Designing an antibody Fv against a HicA family toxin

The target is a type II toxin-antitoxin system HicA family toxin, or possibly one domain of it.

Target sequence: MSTSEFIEEVKKLGYKVRWSHKNVSKRKTKIQLFPSGKKQPIAWVFTNEMNSMRSLGVDNDLFELLVTYSLTPINQRGVT

Starting Fv, numbered sequentially along each chain: VH: EVQLVESGGVVVQPGGSLRLSCAASGFTFSITEMSWVRQAPGKGLEWVSLIGLDPDDTYYADSVKGRFTISRDNSKNSLYLQMSSLRAEDTALYYCASNTELINGVVIFAMGVWGKGTTVTVSS VL: DIQMTQSPSSLSASVGDRVTITCQASQVIDEDLNWYQQKPGKAPKLLIYDASNLHTGVPSRFSGSGSGTDFTFTISSLQPEDIATYYCQQYDNYPLTFGPGTKVDIK

Here is the predicted structure of the unmutated complex.
Amino acid sequence: MSTSEFIEEVKKLGYKVRWSHKNVSKRKTKIQLFPSGKKQPIAWVFTNEMNSMRSLGVDNDLFELLVTYSLTPINQRGVT
Amino acid sequence: EVQLVESGGVVVQPGGSLRLSCAASGFTFSITEMSWVRQAPGKGLEWVSLIGLDPDDTYYADSVKGRFTISRDNSKNSLYLQMSSLRAEDTALYYCASNTELINGVVIFAMGVWGKGTTVTVSS
Amino acid sequence: DIQMTQSPSSLSASVGDRVTITCQASQVIDEDLNWYQQKPGKAPKLLIYDASNLHTGVPSRFSGSGSGTDFTFTISSLQPEDIATYYCQQYDNYPLTFGPGTKVDIK
């Protein structure tokens, strides 16, 4: 699953997405996911790291997308 | 090919309003953060505004806050800049630029795609 | 706001010369710095991202280095087509800011 496919699928589920411009570590690029109308993210993934995601009680559909993307090899996450 | 095309630049009077458009093609617009950058005649580059993937995720230079509104329509692959209360110092060539790019699955925060610009002249 | 300065404001050099341009940020920006080239009458072009990485298709004679507040852009062997104005740009914090530019000419 590419990064662009992941973002499109998350948006289809009704979540808002944000690239993090200012990363705490400056070593990793992350996508933050927000429920509609919420100021706090419910999940995030790192685009340049395997098996690296966080979720806060997300439903099954979102959880499956997070797992699928985070298990995708970095070299397969390119543009589709 | 990857392309950005600006339009809507004209001569307007001080206090007037104008909407700039930017049509994107050749890349996935909906996952790309976008900026407006302007250049006054004979001067350097000035960043004007950025919009994120969420249409409410907007940022502005202090010189344009409250007067300019950035927006996007992903269904039309289009970026907009609504300008109001225009001043002589807003006279510039206005560029549309991408502000994110995916390189081997990594997001970089740089303006990799630029349009040719559209000229706004504010003159009485 | 983060102010960017560049030095020199302009320079003239011969073909084959090594050219060095510096950029300073008013506060620590880590490696959150890009370099752009603008040839006369053209849109800017991204050359270097994140202080030191060449953008796709950029000739290897261009390079960048630095971290924190002090950054250097180098053309190892100046070519006639390198006549342009060069801008640094930080993205560590909003507003995004460009340096004032360095104009490079051939003697």
């Amino acid at each position: 699953m590419s990064t662009s496919e992941f973002i499109e699928e998350v948006k289809k589920l009704g979540y808002k997405v944000r690239w993090s411009h200012k990363n705490v570590s400056k070593r990793k690029t992350k996508i933050q996911l927000f429920p509609s109308g919420k100021k706090q993210p419910i999940a995030w993934v790192f685009t340049n790291e395997m098996n690296s995601m966080r979720s806060l009680g997300v439903d099954n559909d979102l959880f499956e997308l997070l797992v699928t993307y985070s298990l995708t090899p970095i070299n397969q996450r390119g543009v589709t | 090919e990857v392309q950005l095309v600006e339009s809507g630049g004209v001569v307007v009077q001080p206090g007037g309003s104008l909407r700039l458009s930017c049509a994107a093609s050749g890349f996935t617009f909906s996952i790309t953060e976008m900026s407006w950058v302007r250049q006054a005649p004979g001067k350097g580059l000035e960043w004007v505004s950025l919009i994120g993937l969420d249409p409410d995720d907007t940022y502005y230079a202090d010189s344009v806050k409250g007067r300019f509104t950035i927006s996007r329509d992903n269904s039309k692959n289009s970026l907009y800049l609504q300008m109001s209360s225009l001043r002589a110092e807003d006279t510039a060539l206005y560029y549309c630029a991408s502000n994110t790019e995916l390189i081997n699955g990594v997001v970089i925060f740089a303006m990799g795609v630029w349009g040719k610009g559209t000229t706004v002249t504010v003159s009485s | 706001d983060i102010q960017m300065t560049q030095s020199p404001s302009s320079l003239s050099a011969s073909v084959g010369d090594r050219v060095t341009i510096t950029c300073q940020a008013s506060q620590v920006i880590d490696e959150d710095l890009n370099w752009y080239q603008q040839k006369p009458g053209k849109a800017p072009k991204l050359l270097i991202y994140d202080a030191s990485n060449l953008h796709t298709g950029v000739p290897s004679r261009f390079s960048g280095s630095g971290s924190g507040t002090d950054f250097t852009f180098t053309i190892s062997s100046l070519q006639p087509e390198d006549i342009a104005t060069y801008y640094c740009q930080q993205y560590d914090n909003y507003p995004l800011t460009f340096g004032p530019g360095t104009k490079v000419d051939i003697k």

All structures and binding effects described here are predictions from computer-built interfaces, not measurements.

Trial 1. Introduced into the binder, heavy-chain aspartate 56 to serine and threonine 100 to arginine give a predicted affinity that is severely compromised. Asp56 starts in a salt bridge with target Lys16, and Thr100 grazes target Trp19. Serine cannot keep the charge pairing, and arginine may crowd the tryptophan, but the variant cannot be placed reliably enough to tell. The starting design is kept.

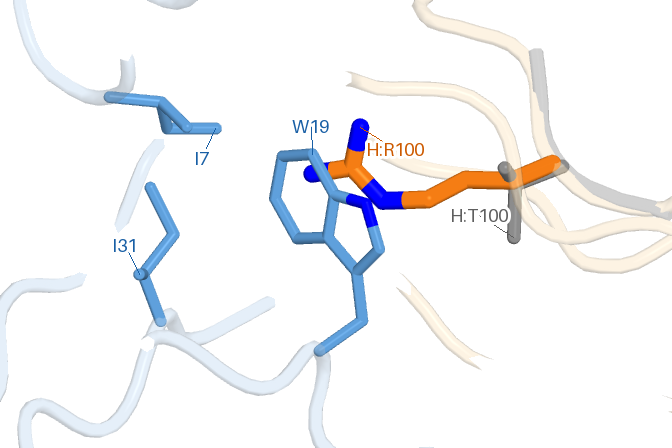
Heavy-chain threonine 100 to arginine is overlaid on the earlier pose near target Ile7, Trp19 and Ile31, with the old side chain gray, the new one orange and target residues blue. Each close-up shows one of several predicted models, with close polar atoms joined by dashes; the text follows the consensus of the predictions, so the two can differ.

Trial 2. The variant with heavy-chain leucine 53 to phenylalanine and aspartate 54 to tryptophan is predicted to bind much worse. Leu53 lies against target Val17 and Trp19, while Asp54 pairs with target Lys16. The variant's position is uncertain, though two aromatic rings may be too bulky for this stretch of target strand. Neither substitution is kept.

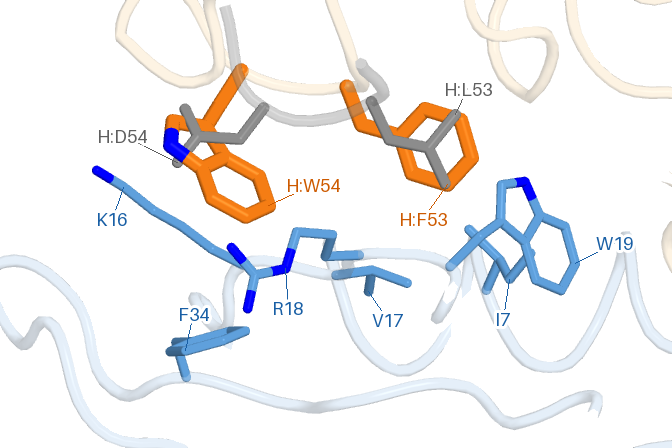
Heavy-chain leucine 53 to phenylalanine and aspartate 54 to tryptophan are shown with target Lys16, Val17, Arg18 and Trp19.

Trial 3. For heavy-chain leucine 53 to aspartate with light-chain tyrosine 91 to phenylalanine, the computed change in binding is a large decrease. Tyr91 only brushes target His21, whereas Leu53 covers the nonpolar target Val17 and Trp19. Burying a carboxylate there would probably be costly, although no dependable complex emerges to support this. Both are discarded.

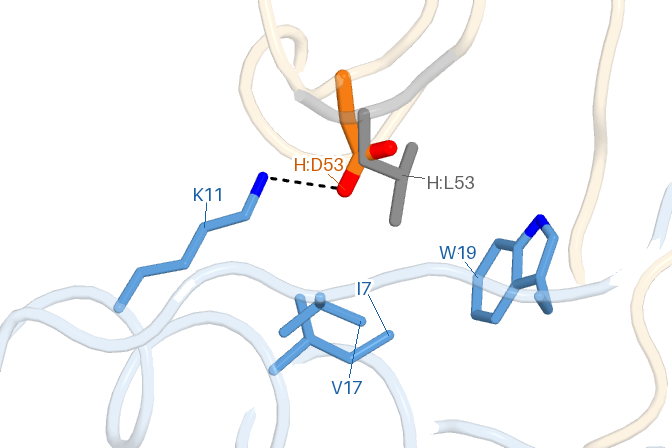
Heavy-chain leucine 53 to aspartate is shown with target Ile7, Lys11, Val17 and Trp19.

Trial 4. Once heavy-chain isoleucine 31 to proline and aspartate 56 to glutamate are made, the binder is expected to grip more loosely than the best design so far. Ile31 rests on target Ser4 and Ile7, and its backbone hydrogen-bonds to target Trp19. Proline might distort this loop, and glutamate would move the charge facing target Lys16. The new contacts are unresolved, and the starting design stays.

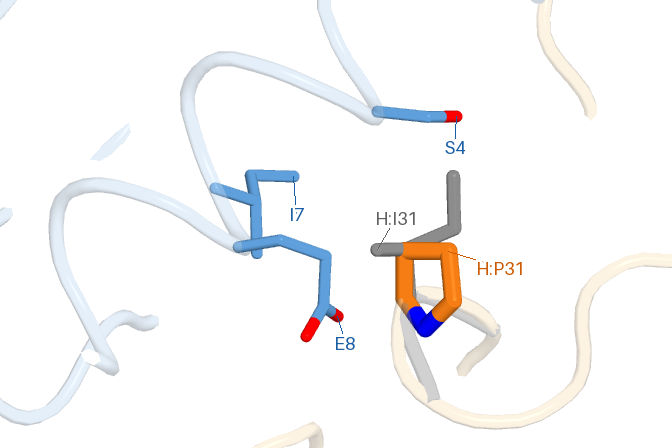
Heavy-chain isoleucine 31 to proline is shown with target Ser4, Ile7 and Glu8.

Trial 5. According to the structural model, heavy-chain glycine 52 to leucine and aspartate 54 to serine increase binding. Gly52 has no lasting contact, but Leu52 lies against target Arg18, whose long side chain offers nonpolar surface. Ser54 still touches target Lys16, and heavy-chain Asp57 takes up the salt bridge that Asp54 gives up. Added packing with the charge pairing preserved may explain the gain. This becomes the best design so far.

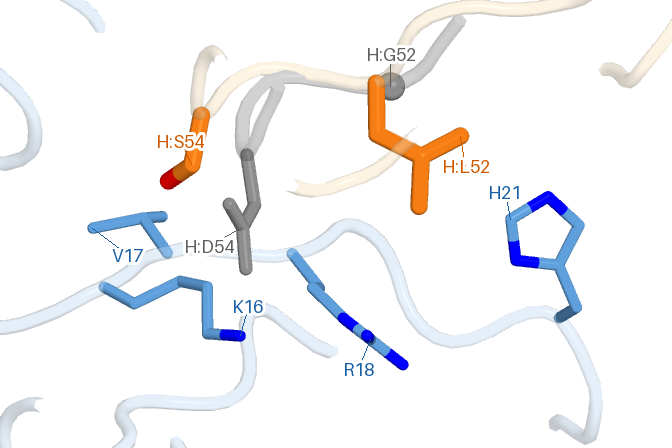
Heavy-chain glycine 52 to leucine and aspartate 54 to serine are shown with target Lys16, Val17, Arg18 and His21.

Trial 6. Heavy-chain aspartate 56 to leucine and tyrosine 59 to serine give a modelled affinity that is greatly reduced. The salt bridge from Asp56 to target Lys16 disappears, as does Tyr59's slight contact with target Arg18, and neither replacement engages the target. Light-chain Tyr94 also loses its hydrogen bond to target His21. These uncompensated losses may add up, and the trial 5 design stays.

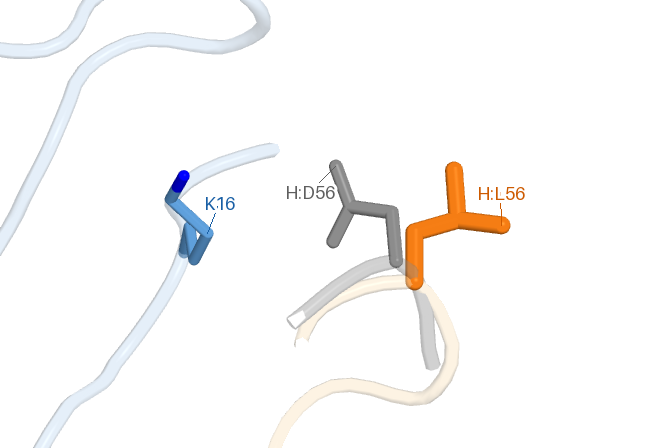
Heavy-chain aspartate 56 to leucine is shown with target Lys16.

Trial 7. The variant combining heavy-chain isoleucine 31 to tryptophan, glutamate 33 to aspartate and leucine 102 to phenylalanine with light-chain tyrosine 91 to phenylalanine is predicted to bind far worse. Beforehand, Ile31 fits against target Ser4 and Ile7, Glu33 reaches target Trp19 and His21, Leu102 meets target Val79, and Tyr91 hydrogen-bonds to target Lys26. Extra bulk, shorter reach or the missing hydroxyl could each matter, but no reliable arrangement is found. None is kept.

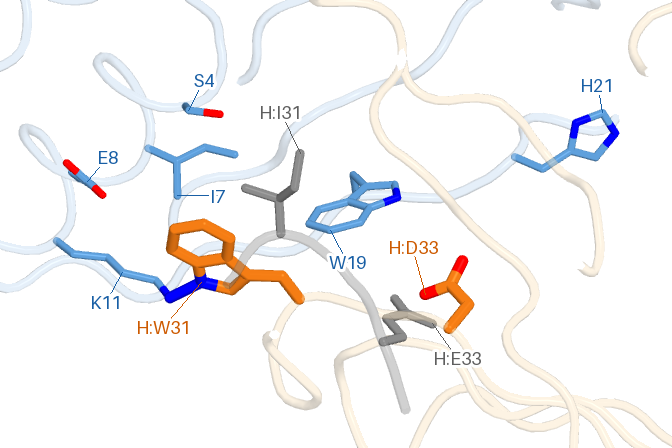
Heavy-chain isoleucine 31 to tryptophan and glutamate 33 to aspartate are shown with target Ser4, Ile7, Trp19 and His21.

Trial 8. For heavy-chain proline 55 to aspartate with light-chain tyrosine 94 to asparagine, the computed change in binding is an increase. Position 55 makes no persistent contact before or after, and Asn94 gives up Tyr94's hydrogen bond to target His21. The contacts do not explain the improvement. Both substitutions are carried forward.

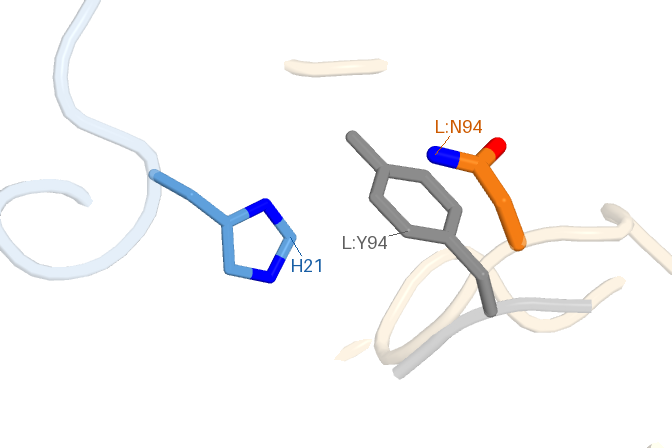
Light-chain tyrosine 94 to asparagine is shown with target His21.

Trial 9. With heavy-chain serine 54 to aspartate and light-chain serine 52 to threonine, the binder is expected to grip about as tightly as the best design so far. Ser54, which now hydrogen-bonds to the backbone of target Val17, gives way to an aspartate resting on target Lys16. Light-chain position 52 stays clear of the target. Heavy-chain position 54 seems to accept either small polar residue, and the trial 8 design stays.

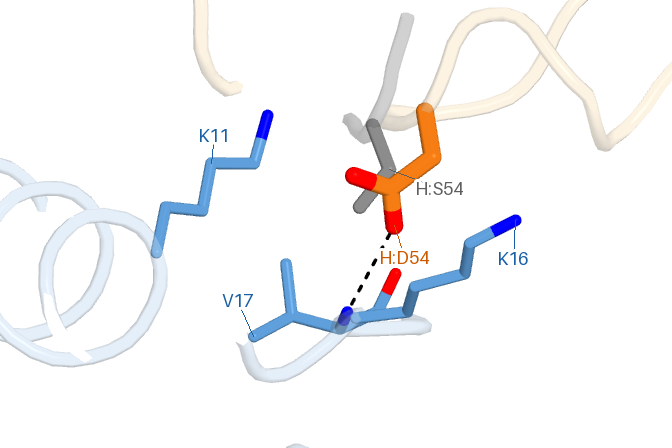
Heavy-chain serine 54 to aspartate is shown with target Lys11, Lys16 and Val17.

Trial 10. In the model, heavy-chain serine 30 to proline and valine 106 to phenylalanine decrease binding. Pro30 sits more closely on target Ser4 than serine does. However, Val106's packing against target Arg27 is replaced by glancing contacts with target Lys28, Thr29 and Asn48, and heavy-chain Val107 loses its backbone hydrogen bond to target Thr29. The larger ring may unseat CDR-H3. Both are dropped.

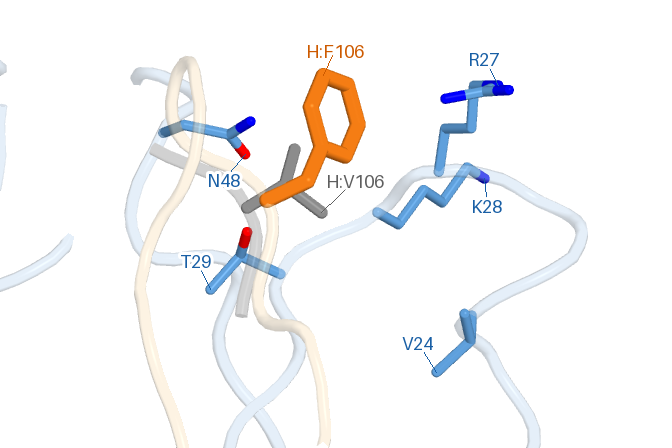
Heavy-chain valine 106 to phenylalanine is shown with target Arg27, Lys28, Thr29 and Asn48.

Trial 11. Introduced together, heavy-chain leucine 53 to valine and aspartate 57 to proline give a predicted affinity that is severely compromised. Val53 touches target Val17, but lacks Leu53's contact with target Trp19 and its backbone hydrogen bond to target Lys11. Pro57 leans on target Arg18 but cannot reproduce Asp57's salt bridges to target Lys16 and Arg18. Heavy-chain Asp56 pairs with Lys16 instead, apparently without making up the loss. Neither substitution is kept.

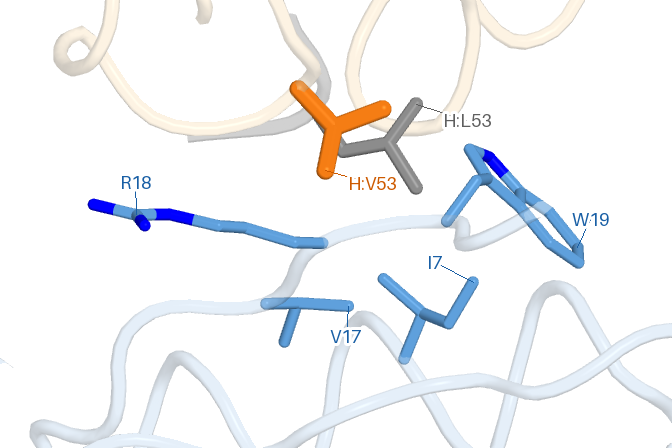
Heavy-chain leucine 53 to valine is shown with target Ile7, Val17, Arg18 and Trp19.

Trial 12. The heavy-chain serine 30 to aspartate and leucine 53 to phenylalanine variant is predicted to bind much worse. Asp30 turns a faint contact with target Ser4 into a hydrogen bond, and Phe53 reaches target Ile7 and Val17 as well as Trp19. Elsewhere, heavy-chain Ser54 and Val107 lose their hydrogen bonds to target Val17 and Thr29, and heavy-chain Asp57 loses its salt bridge to target Lys16. The local gains seem to come at the expense of the wider fit, and both substitutions are dropped.

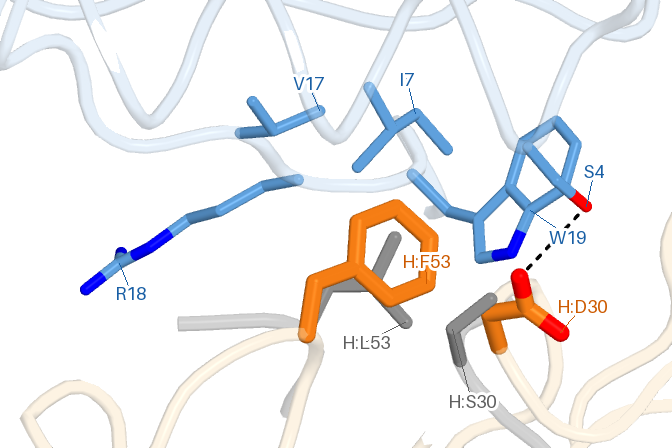
Heavy-chain serine 30 to aspartate and leucine 53 to phenylalanine are shown with target Ser4, Ile7, Val17 and Trp19.

Trial 13. For heavy-chain aspartate 56 to asparagine with light-chain aspartate 50 to proline, tyrosine 91 to glycine and aspartate 92 to serine, the computed change in binding is an increase. Gly91 only grazes target His21, where Tyr91 packs and makes a backbone hydrogen bond. The other new residues have no lasting contacts, and the aspartates they replace have little or none. Heavy-chain Ser30 and Asn74 gain hydrogen bonds to target Ser4 and Glu8, although heavy-chain Asp57 loses its salt bridge to target Lys16. The Fv may settle better against the target helix, but no single substitution can be credited. All four are carried forward.

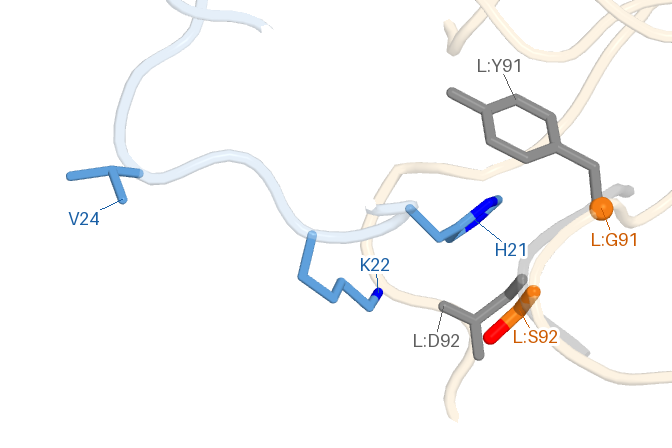
Light-chain tyrosine 91 to glycine and aspartate 92 to serine are shown with target His21, Lys22 and Val24.

Trial 14. Once heavy-chain leucine 102 to glutamate and phenylalanine 109 to threonine are made, the binder is expected to grip far more loosely than the best design so far. Phe109 lies against target Trp19 and His21, and Leu102 brushes Trp19. Thr109 only skims His21, and Glu102 has no stable contact. The binder shifts, losing hydrogen bonds to target Ser4, Glu8 and Asn48, which suggests that nonpolar cover over Trp19 helps position the Fv. The trial 13 design stays.

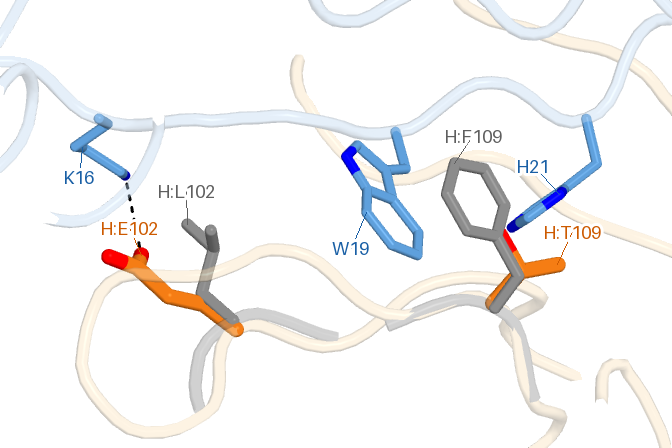
Heavy-chain leucine 102 to glutamate and phenylalanine 109 to threonine are shown with target Lys16, Trp19 and His21, with the old binder overlaid on the new pose.

Trial 15. According to the model, heavy-chain glutamate 101 to tyrosine and valine 106 to arginine, with light-chain aspartate 32 to glutamate and glycine 91 to tyrosine, decrease binding. Arg106 keeps the contact with target Arg27 and adds a hydrogen bond to the backbone of target Val24. Tyr91 again packs against target His21, Glu32 grazes target His21 and Lys22, and position 101 stays out of contact. The hydrogen bonds to target Ser4, Glu8 and Asn48 vanish, perhaps outweighing these gains. None is kept.

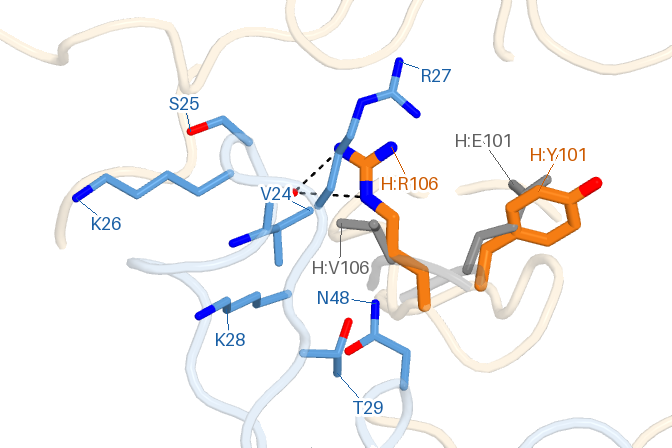
Heavy-chain glutamate 101 to tyrosine and valine 106 to arginine are shown with target Val24, Arg27, Thr29 and Asn48.

Trial 16. Heavy-chain leucine 53 to isoleucine, aspartate 57 to tyrosine, leucine 102 to glutamine and valine 106 to proline give a modelled affinity that is greatly reduced. The original residues supply packing against target Trp19 and Arg27 and the salt bridge to target Arg18. Tyrosine cannot supply that charge, and the other substitutions alter shape or polarity. With no trustworthy complex, the cause stays open, and all are discarded.

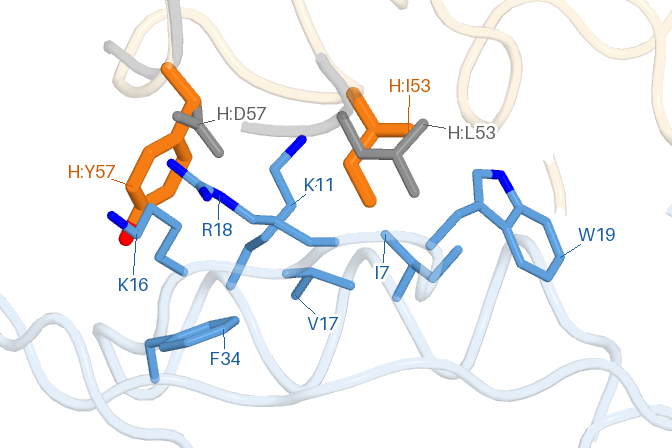
Heavy-chain leucine 53 to isoleucine and aspartate 57 to tyrosine are overlaid on the earlier pose near target Lys16, Val17, Arg18 and Trp19.

Trial 17. The variant with heavy-chain threonine 28 to arginine and glycine 105 to alanine, plus light-chain aspartate 32 to lysine and serine 92 to threonine, is predicted to bind far worse. Gly105 hydrogen-bonds through its backbone to target Asn48, Thr28 brushes target Ser4, and the light-chain positions have no lasting contacts. Alanine might strain the loop, and added positive charge may suit this lysine- and arginine-rich surface poorly, but the variant's placement is uncertain. None is kept.

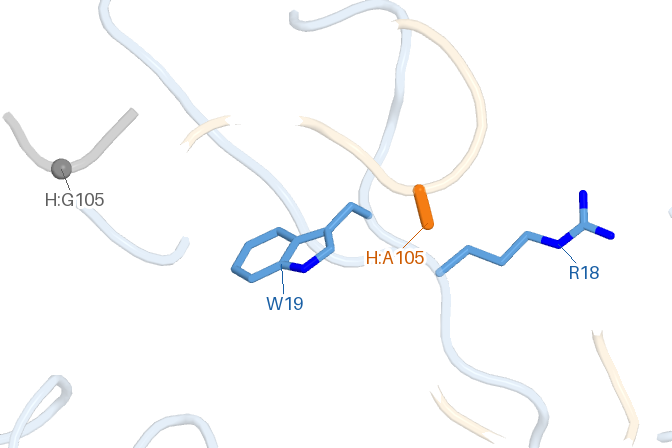
Heavy-chain glycine 105 to alanine is overlaid on the earlier pose, with target Arg18 and Trp19 drawn.

Trial 18. For heavy-chain threonine 28 to serine with valine 107 to threonine, the computed change in binding is a decrease. Position 28 trades a faint contact with target Ser4 for one with target Val79. Thr107 keeps the contact with target Trp19 and the backbone hydrogen bond to target Thr29, but no longer packs against Thr29. Exchanging a methyl group for a hydroxyl may weaken this nonpolar fit. Both are dropped.

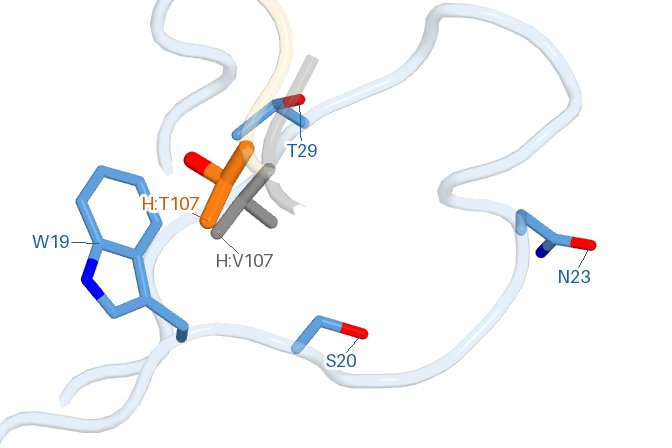
Heavy-chain valine 107 to threonine is shown with target Trp19, Ser20, Asn23 and Thr29.

The best design overall comes from trial 13 and includes the substitutions from trials 5 and 8. It is predicted to bind far better than the starting design, and its interface is modelled with confidence.

Final sequence: VH: EVQLVESGGVVVQPGGSLRLSCAASGFTFSITEMSWVRQAPGKGLEWVSLILLSDNDTYYADSVKGRFTISRDNSKNSLYLQMSSLRAEDTALYYCASNTELINGVVIFAMGVWGKGTTVTVSS VL: DIQMTQSPSSLSASVGDRVTITCQASQVIDEDLNWYQQKPGKAPKLLIYPASNLHTGVPSRFSGSGSGTDFTFTISSLQPEDIATYYCQQGSNNPLTFGPGTKVDIK

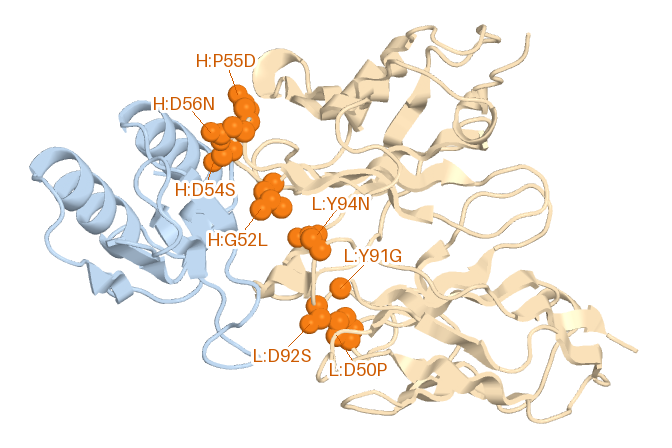
The whole final complex is shown with the target pale blue, the binder pale orange and the side chains that differ from the start as orange spheres.

Because every trial combines substitutions, the preferences of individual positions are inferences. The predictions favor an interface carried by the heavy chain and centered on target Trp19, surrounded by heavy-chain Ile31, Glu33, Leu53, Val107 and Phe109. They favor leucine at 53, nonpolar side chains at 107 and 109, and a compact Gly105 and Val106 beside target Asn48 and Arg27. Along target Lys16 to Arg18, they favor heavy-chain Leu52 for packing, a small polar residue at 54, Asp57 for charge pairing and Tyr59 for hydrogen bonding. At the target helix, heavy-chain Ser30 and Asn74 offer polar partners to target Ser4 and Glu8.

The light-chain tyrosines near target His21 appear dispensable, and heavy-chain position 56 can be asparagine once its salt bridge has lapsed. The predictions disfavor variants that replace heavy-chain Ile31, Leu53, Asp57, Leu102 or Val106, put polar groups in place of the nonpolar cover on target Trp19, or gain local contacts at the cost of hydrogen bonds elsewhere in the interface.